# A minibinder against a bacterial DUF1653 domain-containing protein

Target sequence: MTLHARCGMLAPPTRQSPEEPAMTTPGIYQHFRNRQLYQVIGTAAHSETHEPLVMYRALYGDYGLWARPAAMFAETVEHEGRQVPRFALVKAL

Starting binder, 63 residues: MNRAEKVRMRFILIVEILGLFLQKGQITEEEFRRFVRRMAEVRRRSPTEESLEEAFLEILREI

In silico complex, binder last:
């Protein structure tokens, strides 16, 4: 468990040497472009590569289950001239 | 899924998520029951994915 690393959209990264992959807070998130809601269930390790993957479910459409590399899930993007989280935390679980 | 099935699925998933808030101690059993009743009333009066999402967002702001 990363004891003091915060790789998240809500705070700047802390200076440290993480021995574990950054953990994405489980909760309800909103996508920057389509404004749709997602439930982040948690972070899994890829069984072969050990890459951290955020597992999340769309709360719309076909309610599909998705996985995305944790760093890519946590990225900011440019939207309407601003840097915003690709997935913004609405409420932590 | 047809539209009625999507509305039902969204309602079920929202109730399951509210149950996770209860399980984690973020809401009380009384709050959980009130939120579920509120979601059920919204579904009855306006059975659309949009109305359920709006009501869910309002509840999230109260948690």
């Amino acid at each position: 468990m990363t004891l003091h690393a915060r790789c998240g959209m809500l705070a700047p990264p802390t200076r440290q040497s993480p021995e574990e992959p950054a953990m994405t807070t489980p909760g309800i998130y909103q996508h920057f472009r389509n404004r749709q809601l997602y439930q982040v269930i948690g972070t899994a390790a890829h069984s072969e590569t050990h890459e951290p993957l955020v597992m999340y479910r769309a709360l719309y459409g076909d309610y599909g289950l998705w996985a995305r590399p944790a760093a890519m899930f946590a990225e900011t993007v440019e939207h309407e001239g601003r840097q915003v989280p690709r997935f913004a935390l609405v409420k932590a679980l | 899924m047809n539209r009625a099935e999507k509305v039902r699925m969204r309602f079920i998933l929202i109730v399951e998520i509210l149950g996770l808030f209860l399980q984690k101690g973020q809401i009380t059993e009384e709050e959980f029951r009130r939120f579920v009743r509120r979601m059920a009333e919204v579904r009855r009066r306006s059975p659309t994915e949009e109305s359920l999402e709006e009501a869910f967002l309002e509840i999230l702001r109260e948690i």

The target site spans strand residues, including Ile28, Leu37, Gln39 and Lys91, a loop from Leu59 to Tyr63, and the C-terminal Leu93. The binder meets it mainly with helices 1 and 3.

All structures and binding changes here come from computational modelling, not measurement. Each mutant is compared with the parent sequence, meaning the best design up to that point.

## Helix 3 and the target's strands

Might the E53R mutant be expected to bind the target more poorly?

Prediction: No, it should bind better. The binder's Glu53 rests against target Leu37. Arginine keeps that contact and adds a hydrogen bond to target Gln36, so its long reach and hydrogen-donating tip may account for the gain. E53R is carried forward.

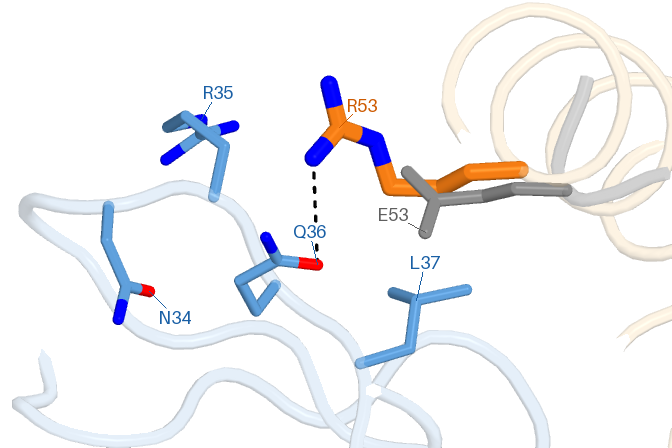
E53R, with the old side chain in gray, the new one in orange, and target residues including Gln36 and Leu37 in blue. Only one of the repeated predictions is pictured each time, with dashes for its possible hydrogen bonds; the discussion ignores those that don't recur across predictions.

With Q26S, R53D and R61A together, does the modelled binder still hold onto the target as well as before?

Prediction: Yes, and even better. Binder Ser26 gives up glutamine's hydrogen bond to the target's Ala92 backbone and its contact with Leu93. Binder Asp53 loses arginine's steady contacts with target Gln36 and Leu37, while position 61 has no lasting partner before or after. These losses do not explain the gain, and no single change can take the credit. All three enter the parent sequence.

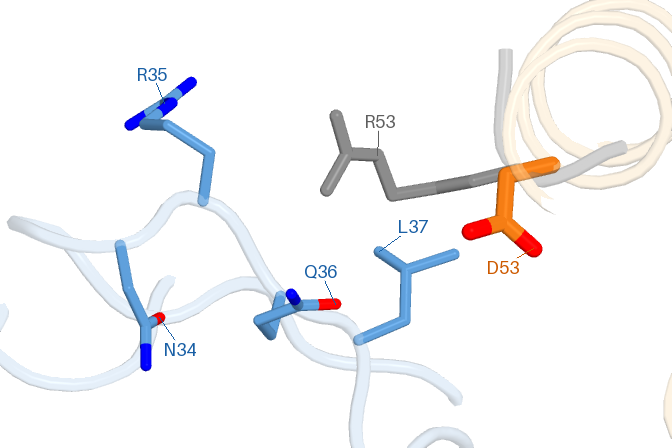
R53D beside target Asn34, Arg35, Gln36 and Leu37.

Does F56V undermine what the parent sequence already does well?

Prediction: Yes, severely. The binder's Phe56 lies against target Ile28 and Leu37, whereas valine only grazes Leu37. The small side chain probably cannot cover this hydrophobic patch. Elsewhere, a salt bridge between binder Glu16 and target Arg57 also disappears. Phe56 stays.

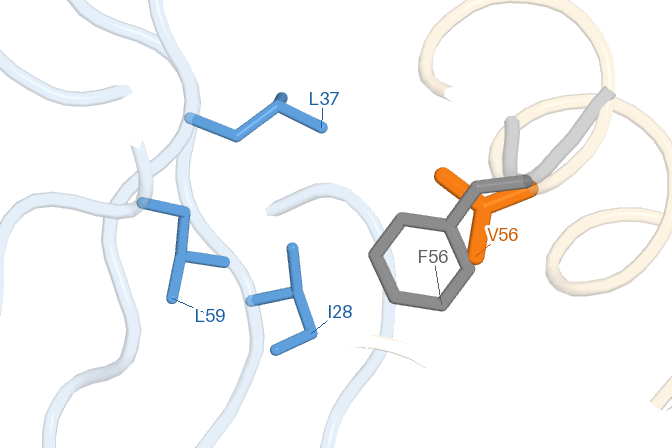
F56V with target Ile28, Leu37 and Leu59.

## Around the target's C-terminal end

What is the net effect of K24I on computed binding?

Prediction: A net loss. The binder's Lys24, on helix 1, touches target Leu93 and hydrogen-bonds to its backbone. Isoleucine keeps the contact, but its hydrocarbon side chain cannot form the bond. That difference alone does not establish the cause, and the change is dropped.

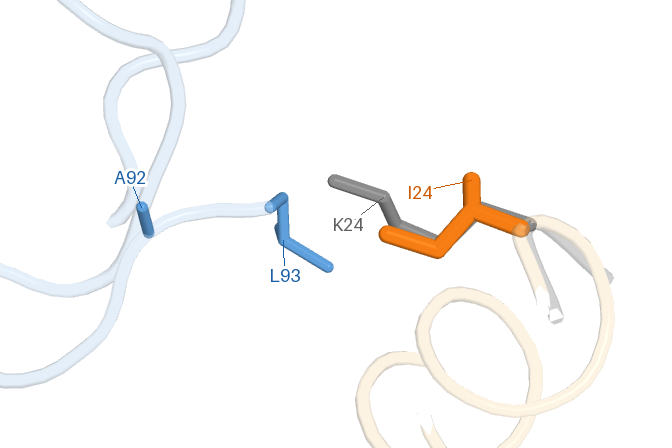
K24I next to target Ala92 and Leu93.

Would swapping the parent sequence for the K24S mutant improve predicted binding?

Prediction: No, it is a sideways move. Serine loses both the bond and the packing with target Leu93, while binder Phe21 gains a contact with target Ile28. Lysine's bond therefore seems dispensable, and isoleucine's penalty may instead reflect how its branched shape fits the helix. Lys24 remains.

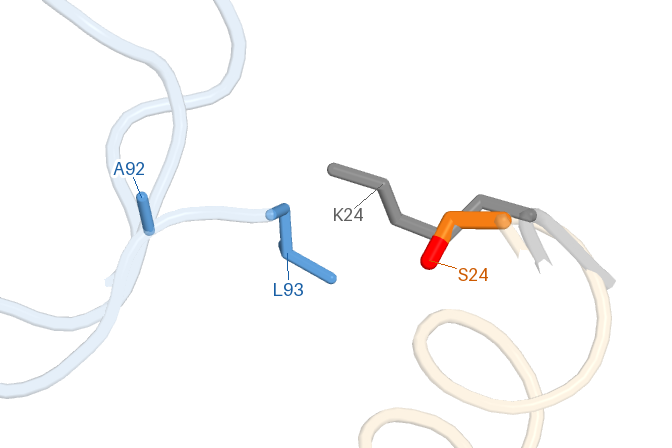
K24S next to target Ala92 and Leu93.

Rank F21T against the parent sequence: which is expected to bind more strongly?

Prediction: The parent sequence, by a wide margin. The binder's Phe21 extends from helix 1 across target Lys91 and Leu93. Threonine hardly reaches Leu93, and neighbouring binder Leu20 loses its own contact there. A small polar group is probably a poor substitute for the ring's broad nonpolar face.

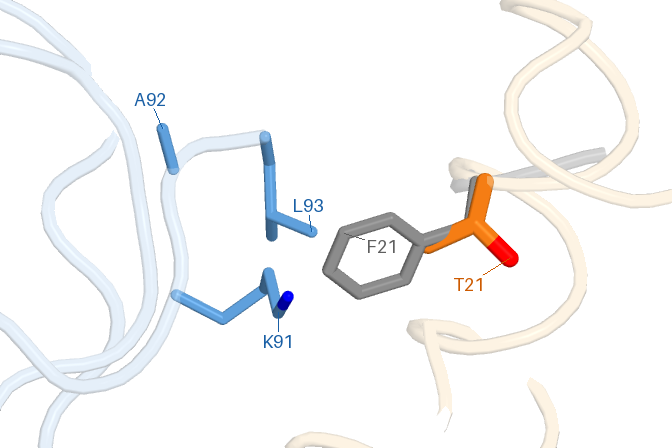
F21T with target Lys91, Ala92 and Leu93.

Might the L60T mutant be expected to bind more weakly?

Prediction: Yes, much weaker binding is expected. On helix 3, binder Leu60 nestles against target Ile28, Val90 and Lys91. Threonine keeps the backbone hydrogen bond and packing with Lys91 but loses the two hydrophobic partners. This suggests that the position needs nonpolar reach, and leucine is retained.

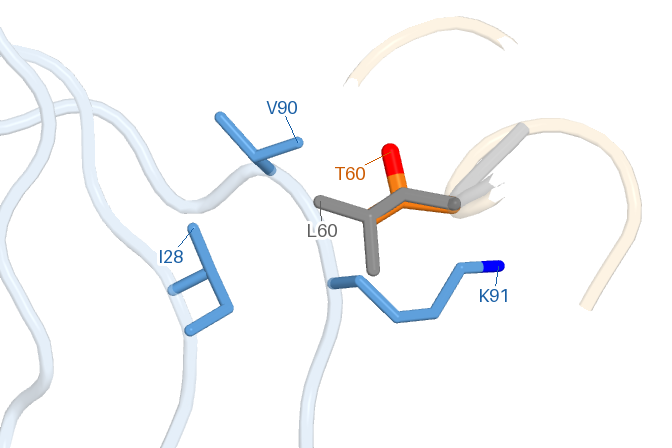
L60T facing target Ile28, Val90 and Lys91.

Is the L20H mutant predicted to hold onto the target as well as the parent sequence?

Prediction: No, it holds on far less well. Both side chains touch target Leu93 from helix 1, so the local contacts do not explain the drop. The more polar histidine may be a poorer match for that nonpolar partner. Farther away, binder Ile63 stops packing against target Lys91. Leu20 stays.

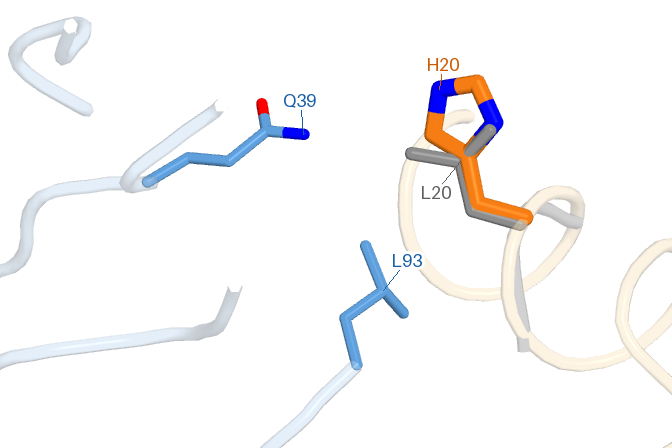
L20H near target Gln39 and Leu93.

## Along helix 1

Does R10K undermine the parent sequence's modelled fit?

Prediction: No, it builds on it. Like arginine, binder Lys10 hydrogen-bonds to the target's Leu59 backbone. It trades contact with target Tyr60 and a hydrogen bond to Tyr63 for packing against Tyr63, which binder Met1 and Lys6 now also engage. Lysine's smaller tip may let the start of the helix settle against this loop. R10K joins the parent sequence.

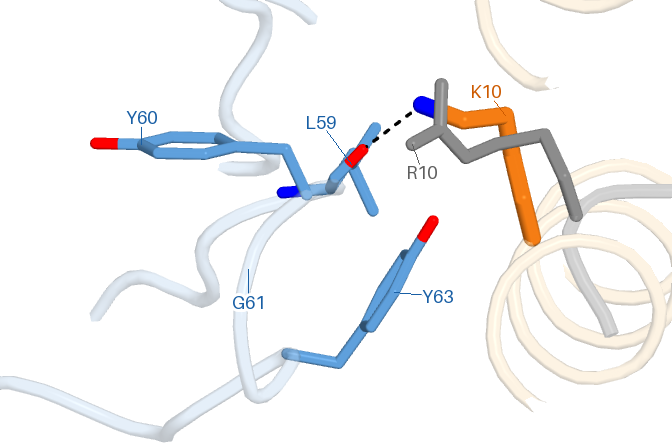
R10K beside target Leu59, Tyr60, Gly61 and Tyr63.

What is the net effect on predicted binding when the parent sequence takes on F21W?

Prediction: Essentially none. Tryptophan preserves the contacts with target Lys91 and Leu93, and adds both packing against Ala92 and a hydrogen bond to its backbone. Phenylalanine may already supply the useful aromatic surface, and a new hydrogen bond has to repay the cost of displacing water. Binder Phe21 is kept.

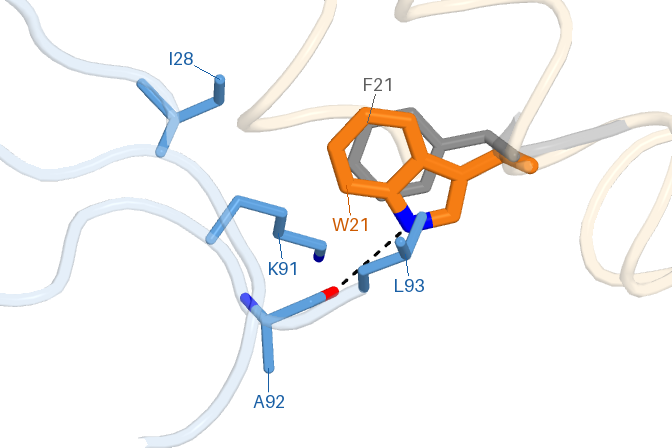
F21W among target Ile28, Lys91, Ala92 and Leu93.

Would moving to the K6R mutant improve the design?

Prediction: No, binding should stay level. Binder Lys6 lies against target Tyr63 and makes a backbone hydrogen bond to it. Arginine does both and also reaches target Gly61. With the charge and backbone bond preserved, the extra contact seems to add little, and the change is not adopted.

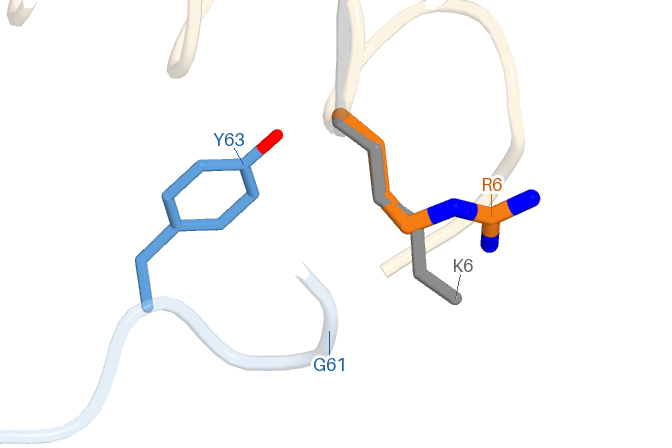
K6R with target Gly61 and Tyr63.

Set I17V against the parent sequence: which should bind more strongly in the model?

Prediction: Neither; they look equivalent. Binder Ile17 contacts target Ile28, Gln39 and Leu59. Valine, one carbon smaller, loses only Leu59, while binder Phe21 and Phe56 pick up target Ala92 and Leu37, respectively. The interface appears to absorb this small trim. Isoleucine stays.

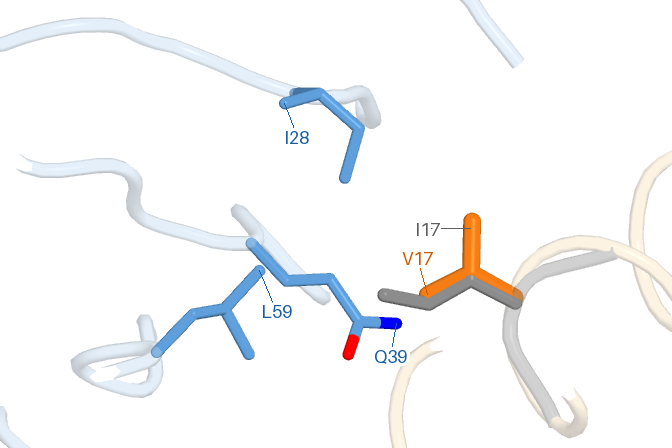
I17V facing target Ile28, Gln39 and Leu59.

## Across helices 1 and 3

Might a mutant combining L20V, D53I and L60Y be expected to bind more poorly?

Prediction: Yes, far more poorly. In the parent sequence, binder Leu20 meets target Leu93, binder Leu60 meets target Ile28 and Lys91, and binder Asp53 only brushes the surface. The mutant cannot be placed reliably on the target, so its contacts are unknown and no one change can be blamed. None is kept.

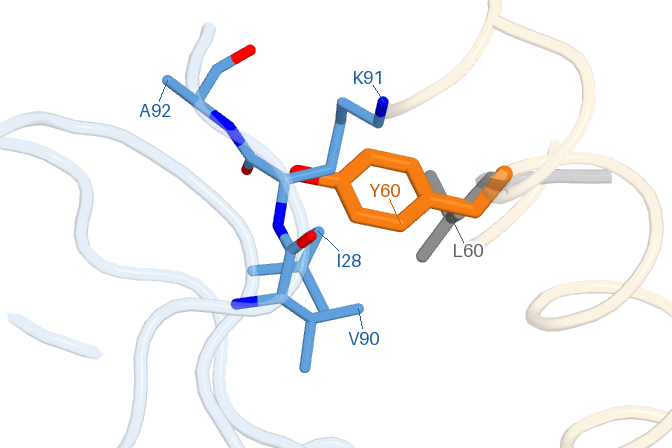
L60Y near target Ile28, Val90 and Lys91, with the mutant laid onto the earlier design's pose.

Does the K24Y mutant keep the parent sequence's computed hold on the target?

Prediction: Yes, it holds about as well. Tyrosine leans on target Leu93 without lysine's hydrogen bond to the backbone. Isoleucine makes the same contact yet fares worse, so touching Leu93 does not seem to decide the outcome here. The parent sequence stands.

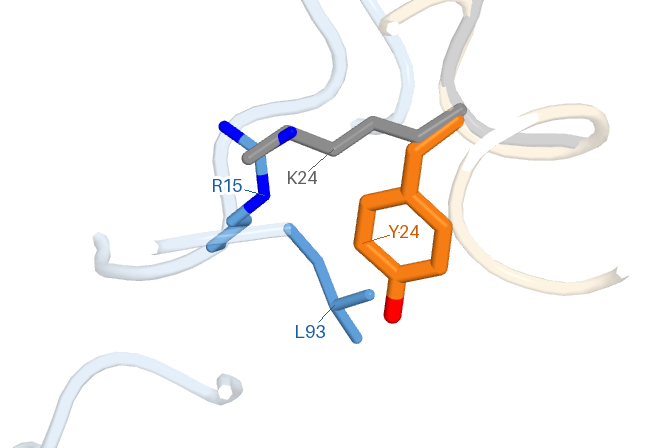
K24Y with target Arg15 and Leu93, the old binder laid onto the new pose.

Does K24D erode what the parent sequence achieves?

Prediction: No, it keeps pace. Aspartate reverses the charge, loses the hydrogen bond and only skims target Leu93. Together with serine and tyrosine, it suggests that binder position 24 needs neither a positive charge nor a long side chain. With no gain, lysine stays.

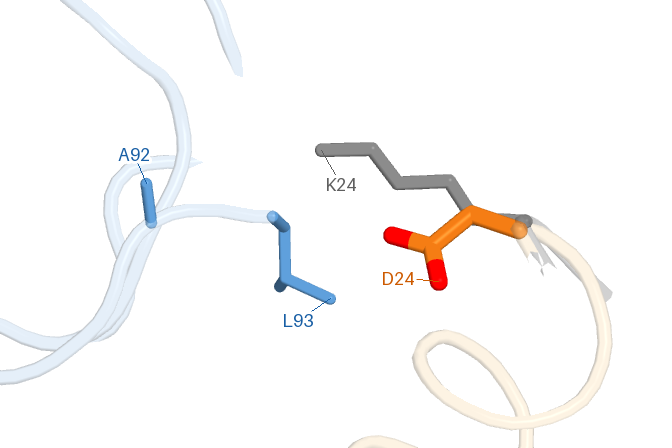
K24D next to target Ala92 and Leu93.

What is the net effect of M1Q, I17Y and L60V on modelled binding?

Prediction: A large net loss. Binder Gln1 lacks methionine's contacts with target Asp62 and Tyr63, and binder Tyr17 exchanges target Leu59 for Gly27. Binder Val60 still touches target Lys91 but loses both the backbone bond to it and the Ile28 contact. This echoes L60T, although any of the three changes could contribute. All are set aside.

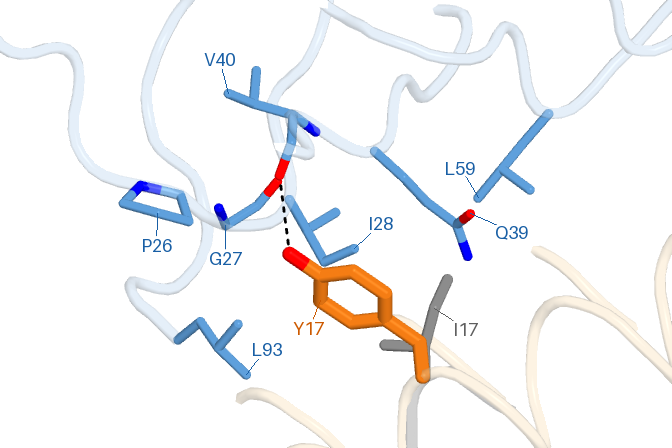
I17Y among target residues including Gly27, Ile28, Gln39 and Leu59.

Would a mutant carrying L13I, F21L and R45N improve on the parent sequence?

Prediction: No, it is a setback. Binder Ile13 keeps target Arg57 and Tyr63 but loses Leu59, and binder Leu21 keeps target Leu93 but loses Lys91. Position 45, on the binder's helix 2, makes no stable contact either way. Thinner packing along helix 1 is a plausible cause, though the changes are not separated.

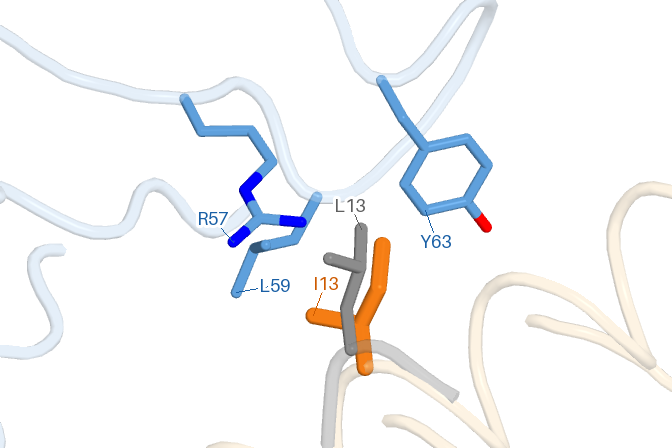
L13I with target Arg57, Leu59 and Tyr63.

Rank the combination of I17H, F21Y and L60F against the parent sequence: which has the stronger predicted binding?

Prediction: Neither; they come out about even. Binder His17 keeps target Ile28, trades Leu59 for Gly27 and hydrogen-bonds to Gln39. Binder Tyr21 leaves target Lys91, retains Leu93 and bonds to the Ala92 backbone. Binder Phe60 preserves leucine's contacts and adds target Val90. The hydrophobic surface seems to stay covered, though gains and losses could be cancelling. These changes are not carried forward.

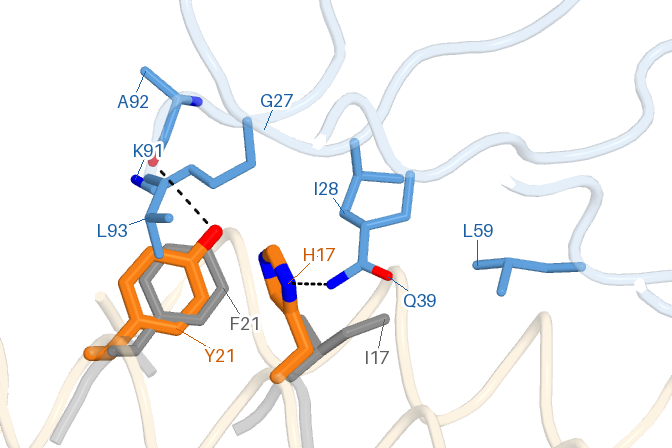
I17H and F21Y with target residues including Ile28, Gln39, Ala92 and Leu93.

## The whole interface

The best design overall carries R10K, Q26S, E53D and R61A relative to the start. It is predicted to bind far better than the starting binder, with a confidently modelled interface.

Final sequence: MNRAEKVRMKFILIVEILGLFLQKGSITEEEFRRFVRRMAEVRRRSPTEESLDEAFLEILAEI

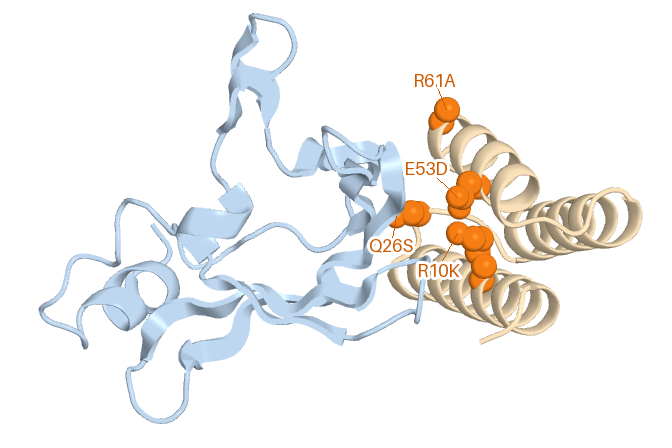
The final complex, with the target in pale blue, the binder in pale orange and the side chains that differ from the start as orange spheres.

The predictions favor substantial nonpolar side chains over the target's Ile28, Lys91 and Leu93. Binder Leu20, Phe21, Phe56 and Leu60 carry this surface, and a single smaller or more polar replacement at each is very costly. Position 21 does best with an aromatic ring. Position 60 suits leucine and accepts phenylalanine in one combination, whereas the combinations containing valine or tyrosine there fare badly.

At the target's Leu59 to Tyr63 loop, the predictions favor lysine over arginine at binder position 10 and accept either at position 6. Binder position 17 takes isoleucine or valine, and position 24 tolerates varied polar residues, though isoleucine is best avoided. Extra hydrogen bonds do not reliably improve predicted binding, so avoid giving up hydrophobic coverage to gain one.